User: The target is a GIY-YIG nuclease family protein from Phenylobacterium, possibly just one domain of it, and the binder is a nanobody.

Target sequence: MQDFIELLGASGAAYRFRRRLTGTPHLPAAGNYVLVQETASGFKVLTVGASLDLSTLRPPSAARTGRRQSHLFTRLNIARAARTAEHEDLAANYQAARLVTDDA

Starting nanobody: QVQLQESGGGLVQPGGSLRLSCAASGSSISNYDAGWYRQAPGKQREPVAISLADGSTTYAEPVKGRFTISRDNAQNKVYLQMNSLKPEDTAVYYCWLLRELTHDLSWGQGTQVTVSS

Co-folded model of the target and the binder:
Amino acid sequence: MQDFIELLGASGAAYRFRRRLTGTPHLPAAGNYVLVQETASGFKVLTVGASLDLSTLRPPSAARTGRRQSHLFTRLNIARAARTAEHEDLAANYQAARLVTDDA
Amino acid sequence: QVQLQESGGGLVQPGGSLRLSCAASGSSISNYDAGWYRQAPGKQREPVAISLADGSTTYAEPVKGRFTISRDNAQNKVYLQMNSLKPEDTAVYYCWLLRELTHDLSWGQGTQVTVSS
């Protein structure tokens, strides 16, 4: 399992996310996040989100036997304009993903 | 175990400048995310500036263009250059470090910044 992933937005810009470990603290800061699910060849983006406080996010539980594991990845981004722009850019590239935001 | 000591706070007039310093001991800062939070009286602690271990930075909107976070790996320090200070910037400023892989979070004790005519 990778500690970091890089996702492209629809613009072609690259965004780097760090894996949120279960049972460890996260800084109480705003940022972007993704929920991904492991696949045979990599991962699938399930959720694209933005949060005013990434520390409130809970990493997914361990998958049951025979189920694919999901992972939460976060990116610190405390400037609202940049956080919103990056969220929209990612959302445009991952149109099948659930979109979540608490910025407005 | 990383220990942090802030310095550089003080009283300054509006429009003035201060440079905050955060000295780290016990480990190299190169594998850490680093940043500054501030807390004004009666308000919640808020993030100000973040320097990620990968070299990127992010700033809160009220300080963008006025504050600059930087590092000095040789001296194991993190800085916050604060220009064009406003009364709204009055707060206790806290340095923090987060070790990327172990998620060890360390905070300083804070340094007071007061911007007043």

Where does the nanobody sit?

Reply: It covers target strand residues R16, R18 and L76, along with loops around D3, L21 to P28, and I78. All three CDRs take part, as do framework residues Y37, P47 and W107. Numbering runs sequentially along each chain, without an antibody scheme. Every structure and outcome here is computed, not measured. Each design is compared with the parent, meaning the best design so far.

User: Is it true that L98Y/E100R would leave binding unaffected?

Reply: No, predicted binding drops. In the parent's CDR3, L98 grazes target R18 and E100 rests against target F4. The variant has no reliable pose. An arginine may be unwelcome near the positive R18, but the added bulk of tyrosine could also matter.

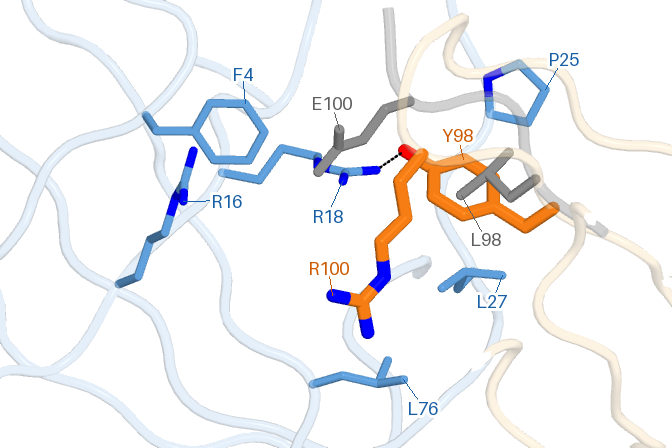
L98Y/E100R near target F4, R18 and L27, with old side chains gray, new ones orange and target residues blue. Throughout, dashed lines are the polar contacts of just the one model drawn; a bond that most other predictions lack is treated as absent in the text.

User: Should D33K/Y59F go into affinity maturation?

Reply: No, it is predicted to weaken binding. D33 in CDR1 forms a salt bridge with target R18, while Y59 in CDR2 only brushes target I78 and A79. No dependable pose emerges. Lysine would turn attraction into repulsion, making it the likelier cause, though the two mutations are not separated.

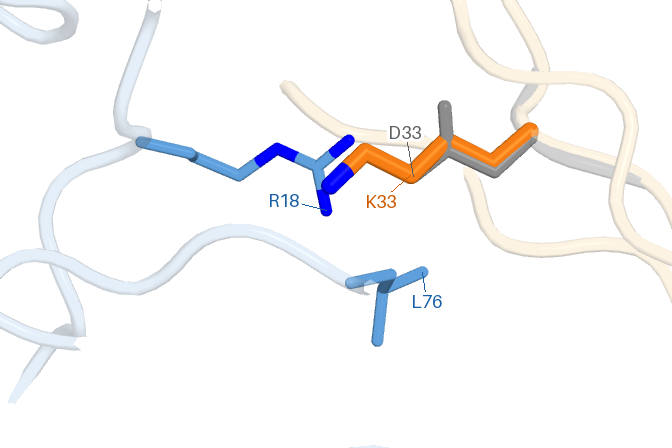
D33K beside target R18 and L76, laid onto the parent's pose.

User: Is T58A/E100K/L101I expected to keep, gain or lose binding?

Reply: It is likely to lose binding. T58 in CDR2 lies against target N77 and I78 and hydrogen-bonds to the I78 backbone, which alanine's side chain cannot do. E100 and L101 in CDR3 contact target F4 and D3. With the variant's placement uncertain, no single mutation can be blamed.

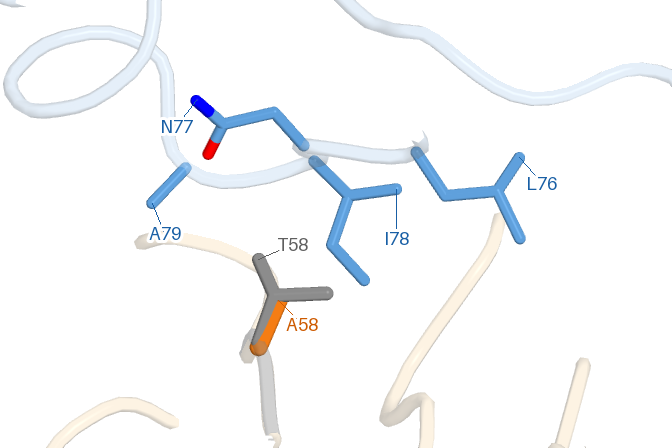
T58A near target N77 and I78, laid onto the parent's pose.

User: What happens when the binder carries D33G/E100T/L101I?

Reply: Predicted binding deteriorates, and the model finds no convincing pose. Glycine removes the charge that pairs with target R18, while the other mutations reshape the side chains facing target F4 and D3. Any of these could contribute.

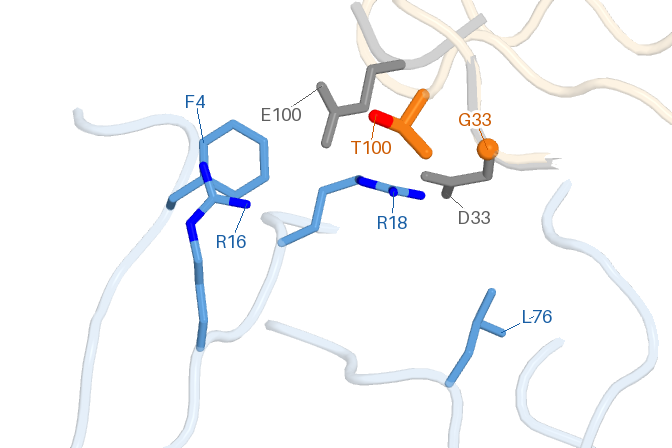
D33G and E100T near target F4 and R18, laid onto the parent's pose.

User: Which direction does binding move with L52E/Y59N/L101F?

Reply: Downward, in the prediction, with no trustworthy pose. L52 in CDR2 sits on target L76, so glutamate would put a charge against a hydrophobic side chain. That is a plausible cost, but the changes facing target I78 and D3 come with it.

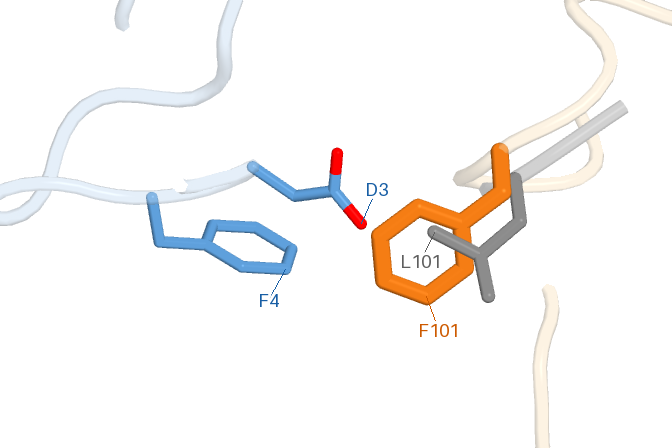
L101F near target D3 and F4, laid onto the parent's pose.

User: In the model, does D33G alone tighten or loosen the complex?

Reply: It loosens the modelled complex, leaving no clear pose. This isolates position 33. The salt bridge with target R18 probably helps anchor the binder, although glycine may also make CDR1 more flexible.

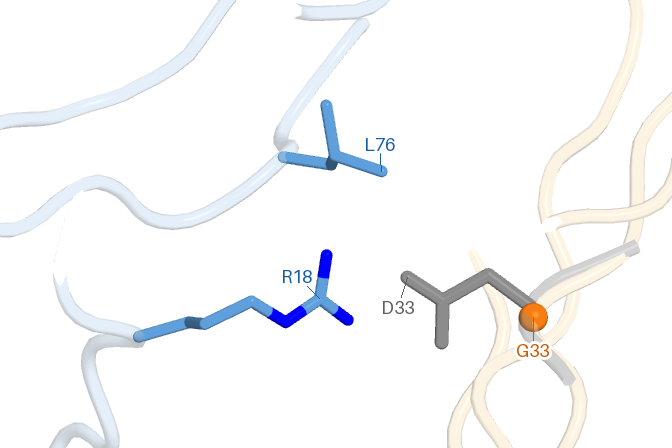
D33G beside target R18 and L76, laid onto the parent's pose.

User: Is it true that E100N would leave binding unaffected?

Reply: No, predicted binding rises. Asparagine keeps the contact with target F4, and also packs against target R18 and hydrogen-bonds to it. The shorter, neutral side chain seems to fit here better than glutamate, which has no salt bridge to give up. This design becomes the parent.

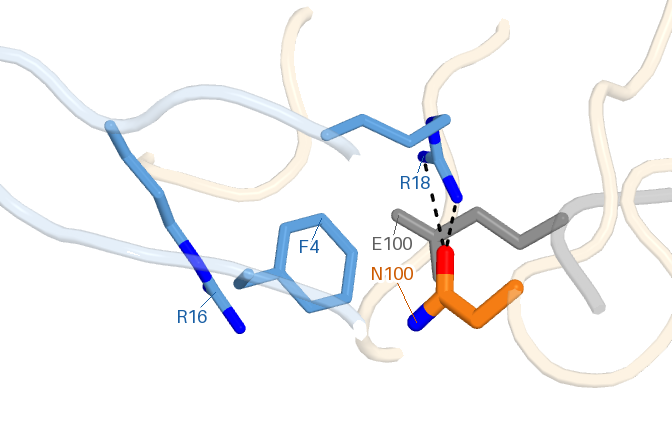
E100N with target F4, R16 and R18.

User: Should I50E/Y59M go into affinity maturation?

Reply: No, it is predicted to undermine binding severely. I50 in CDR2 nestles against target L76 and I78, whereas Y59 is peripheral. The variant cannot be placed reliably. Burying a carboxylate in that hydrophobic patch is the likelier problem, though Y59M may contribute.

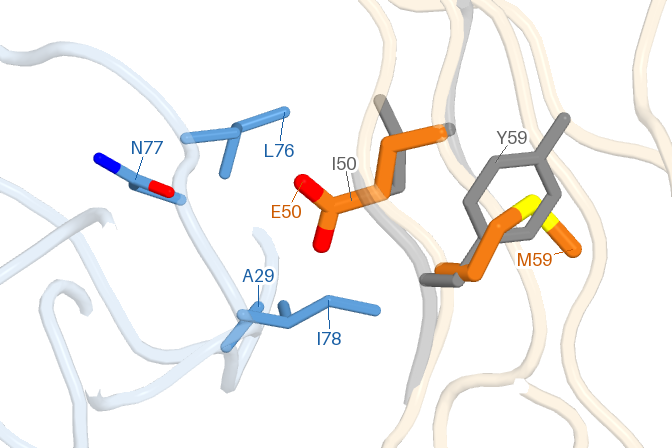
I50E/Y59M near target L76 and I78, laid onto the parent's pose.

User: Would Y32W/L101P keep, gain or lose binding?

Reply: It is expected to keep about the same binding. Position 32 in CDR1 makes no lasting target contact with either ring. Proline at 101 packs against target D3, which leucine only skims in this parent, but the pair brings no clear benefit. The parent stays.

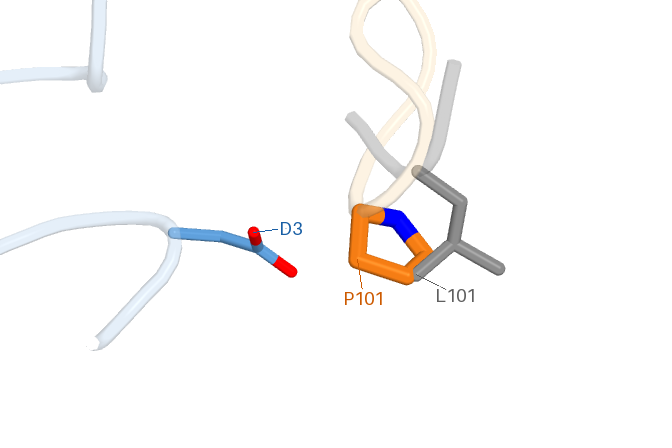
L101P beside target D3.

User: What happens to binding with L98W/T102N?

Reply: Predicted binding improves greatly. L98 packs only against target R18, whereas W98 reaches R18, H26, L27 and L76, and its backbone hydrogen-bonds to R18. Position 102, also in CDR3, gives up its faint contact with target L21 and T24, and N100 loses its hydrogen bond to R18. The broad indole ring probably drives the gain by filling space, although it is not tested alone. Both mutations enter the parent.

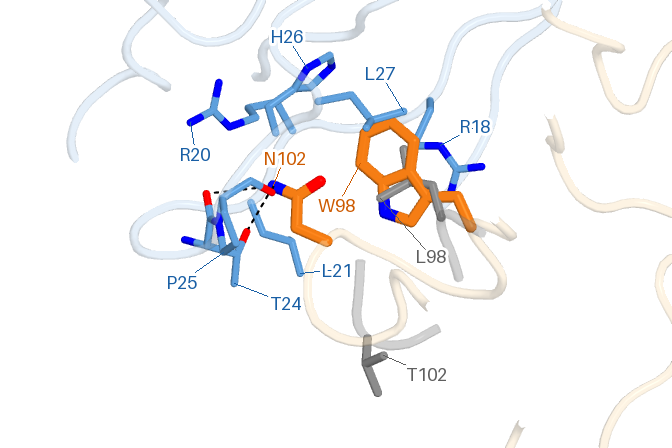
L98W/T102N near target R18, T24, H26 and L27.

User: Which direction does binding move with D54N?

Reply: Sharply downward, in the prediction. In this parent, D54 in CDR2 touches target R16 and forms a salt bridge with target R75. Asparagine, similar in size but neutral, holds neither contact. Hydrogen bonds from T58 to target A79 and from W98 to target R18 also vanish, as does W96's packing against target L76. The negative charge appears to steady this parent's wider interface.

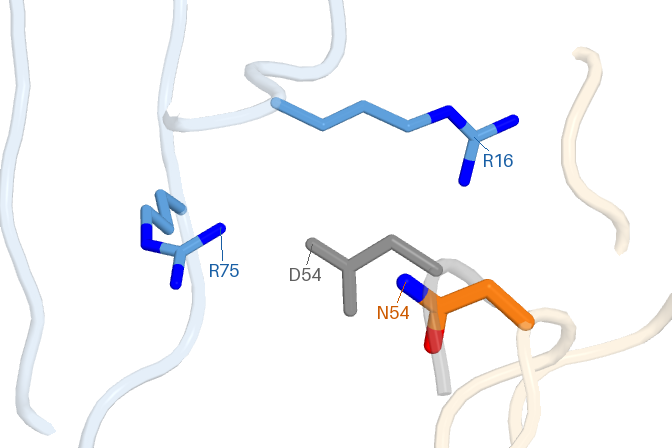
D54N near target R16 and R75.

User: Does T58V/Y59S/L101I tighten or loosen the modelled complex?

Reply: It loosens it greatly, and no credible pose remains. T58 now hydrogen-bonds to the backbone of target I78 and A79, and valine has its shape without its hydroxyl. L101 now packs against target D3, R19 and L21, which isoleucine may fit less well. Y59S also removes a ring at the edge, so the cause stays unresolved.

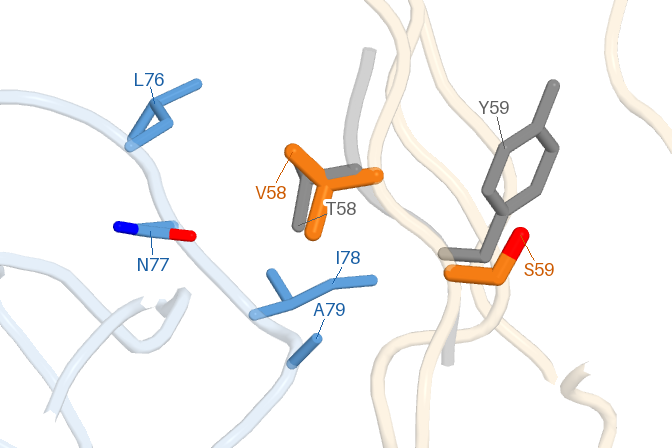
T58V/Y59S near target N77, I78 and A79.

User: Is it true that D33E/I50Y/D54S would leave binding unaffected?

Reply: No, predicted binding falls steeply, with no settled pose. Glutamate lengthens the side chain paired with target R18, tyrosine may crowd target L76 and I78, and serine removes the charge facing target R75. Given D54N, that last change might suffice, so little follows about the other two.

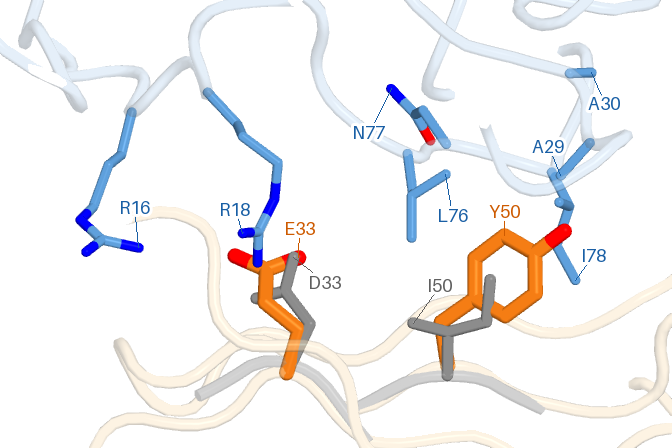
D33E and I50Y near target R18, L76 and I78, laid onto the parent's pose.

User: Should W96V/N102T/H103Q go into affinity maturation?

Reply: Yes, it is predicted to boost binding. Within CDR3, V96 keeps contact with target L27 but releases L76. The restored T102 grazes target T24 and P25, and Q103 hydrogen-bonds to the backbone of target G23, where H103 had no stable contact.

Elsewhere, P47 gains target A29, I50 gains target L27, and framework E61 hydrogen-bonds to the backbone of target R80. The salt bridge from D54 to target R75 disappears, as do the hydrogen bonds from T58 to target A79 and from W98 to target R18. The smaller valine may let the interface resettle, but credit belongs to the set, which becomes the parent.

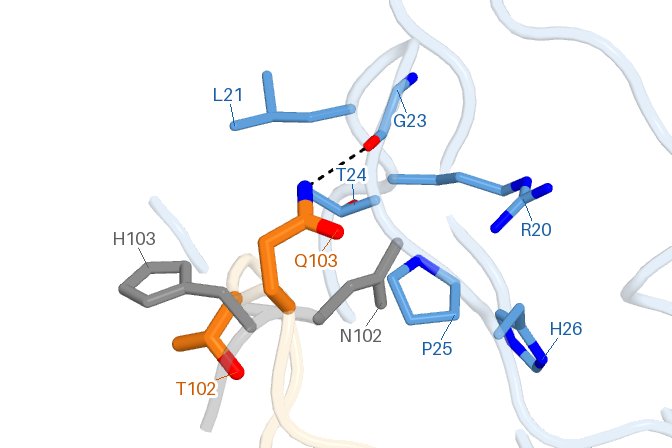
N102T and H103Q near target G23, T24 and P25.

User: Is Y59N/N100R expected to keep, gain or lose binding?

Reply: It is expected to lose a great deal. N100 packs against target R18 and hydrogen-bonds to the backbone of target R19. The variant adopts a different pose, where R100 forms a salt bridge with target E86 and a backbone hydrogen bond to target R75, while lying near R75's like charge. N59 loses the light touch on target I78 and A79. Arginine may be poorly tolerated beside R18, consistent with the earlier designs placing a positive charge at 100, though none isolates it.

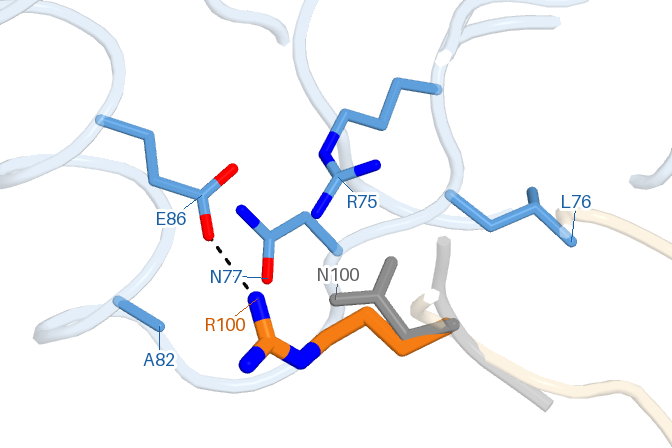
N100R near target R75 and E86, with the parent laid onto the new pose.

User: What happens when the binder carries L101W/T102I?

Reply: Predicted binding deteriorates badly. L101 fits against target D3, R20 and L21, while W101 contacts R18 and L21 instead, and I102 has no lasting contact. W98 gains target L76, but I50 loses target L27, L52 loses L76, and E61 loses a hydrogen bond to the backbone of target A81. The bulkier pair may push the binder out of register.

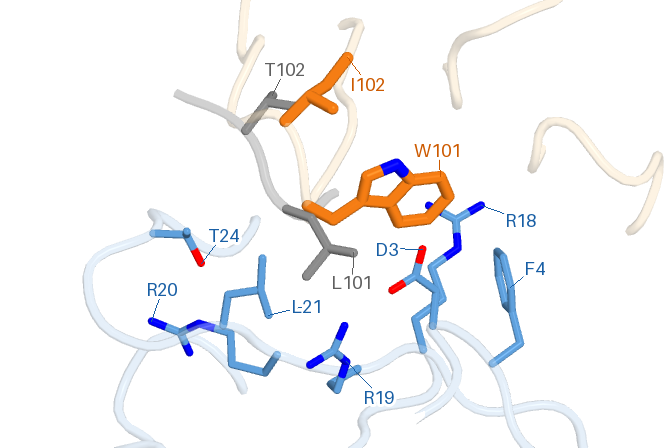
L101W/T102I near target D3, R18, R20 and L21.

User: Which direction does binding move with L52Y/T58D?

Reply: Far downward, by prediction, and the pose becomes unreliable. Tyrosine may be too large for L52's place on target L76. Aspartate replaces T58, which packs against target I78 and hydrogen-bonds to its backbone, with a charge. Either could be responsible, and the parent stays.

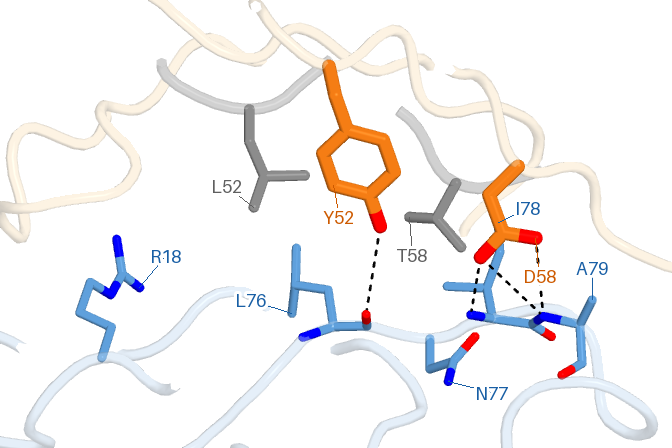
L52Y/T58D near target L76 and I78, laid onto the parent's pose.

User: Which design is best overall?

Reply: The one carrying W96V/L98W/E100N/H103Q, with position 102 back to threonine. Its modelled interface is confident, and its predicted binding is far better than at the start.

Final sequence: QVQLQESGGGLVQPGGSLRLSCAASGSSISNYDAGWYRQAPGKQREPVAISLADGSTTYAEPVKGRFTISRDNAQNKVYLQMNSLKPEDTAVYYCVLWRNLTQDLSWGQGTQVTVSS

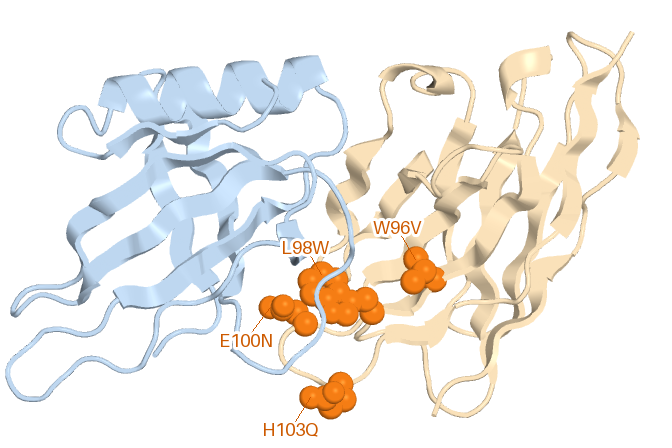
The final complex, with target pale blue, binder pale orange and side chains that differ from the start as orange spheres.

User: What does this target want from a binder?

Reply: The predictions favor an aspartate at binder position 33, paired with target R18, and a small neutral amide at 100 beside it. They favor a hydrophobic surface over target L27, L76 and I78, built from I50, L52, V96 and the large ring of W98. L101 covers target D3, R20 and L21. Polar groups on Y37, T58, E61 and Q103 hydrogen-bond to the target's backbone.

They disfavor stripping the side chain from position 33. Neutralizing D54 also warrants caution, although its salt bridge is absent from the final model. On the less certain evidence of combined mutations, they disfavor positive charges at 33 or 100, acids or large rings at 50 and 52, replacing T58, and large aromatics at 101.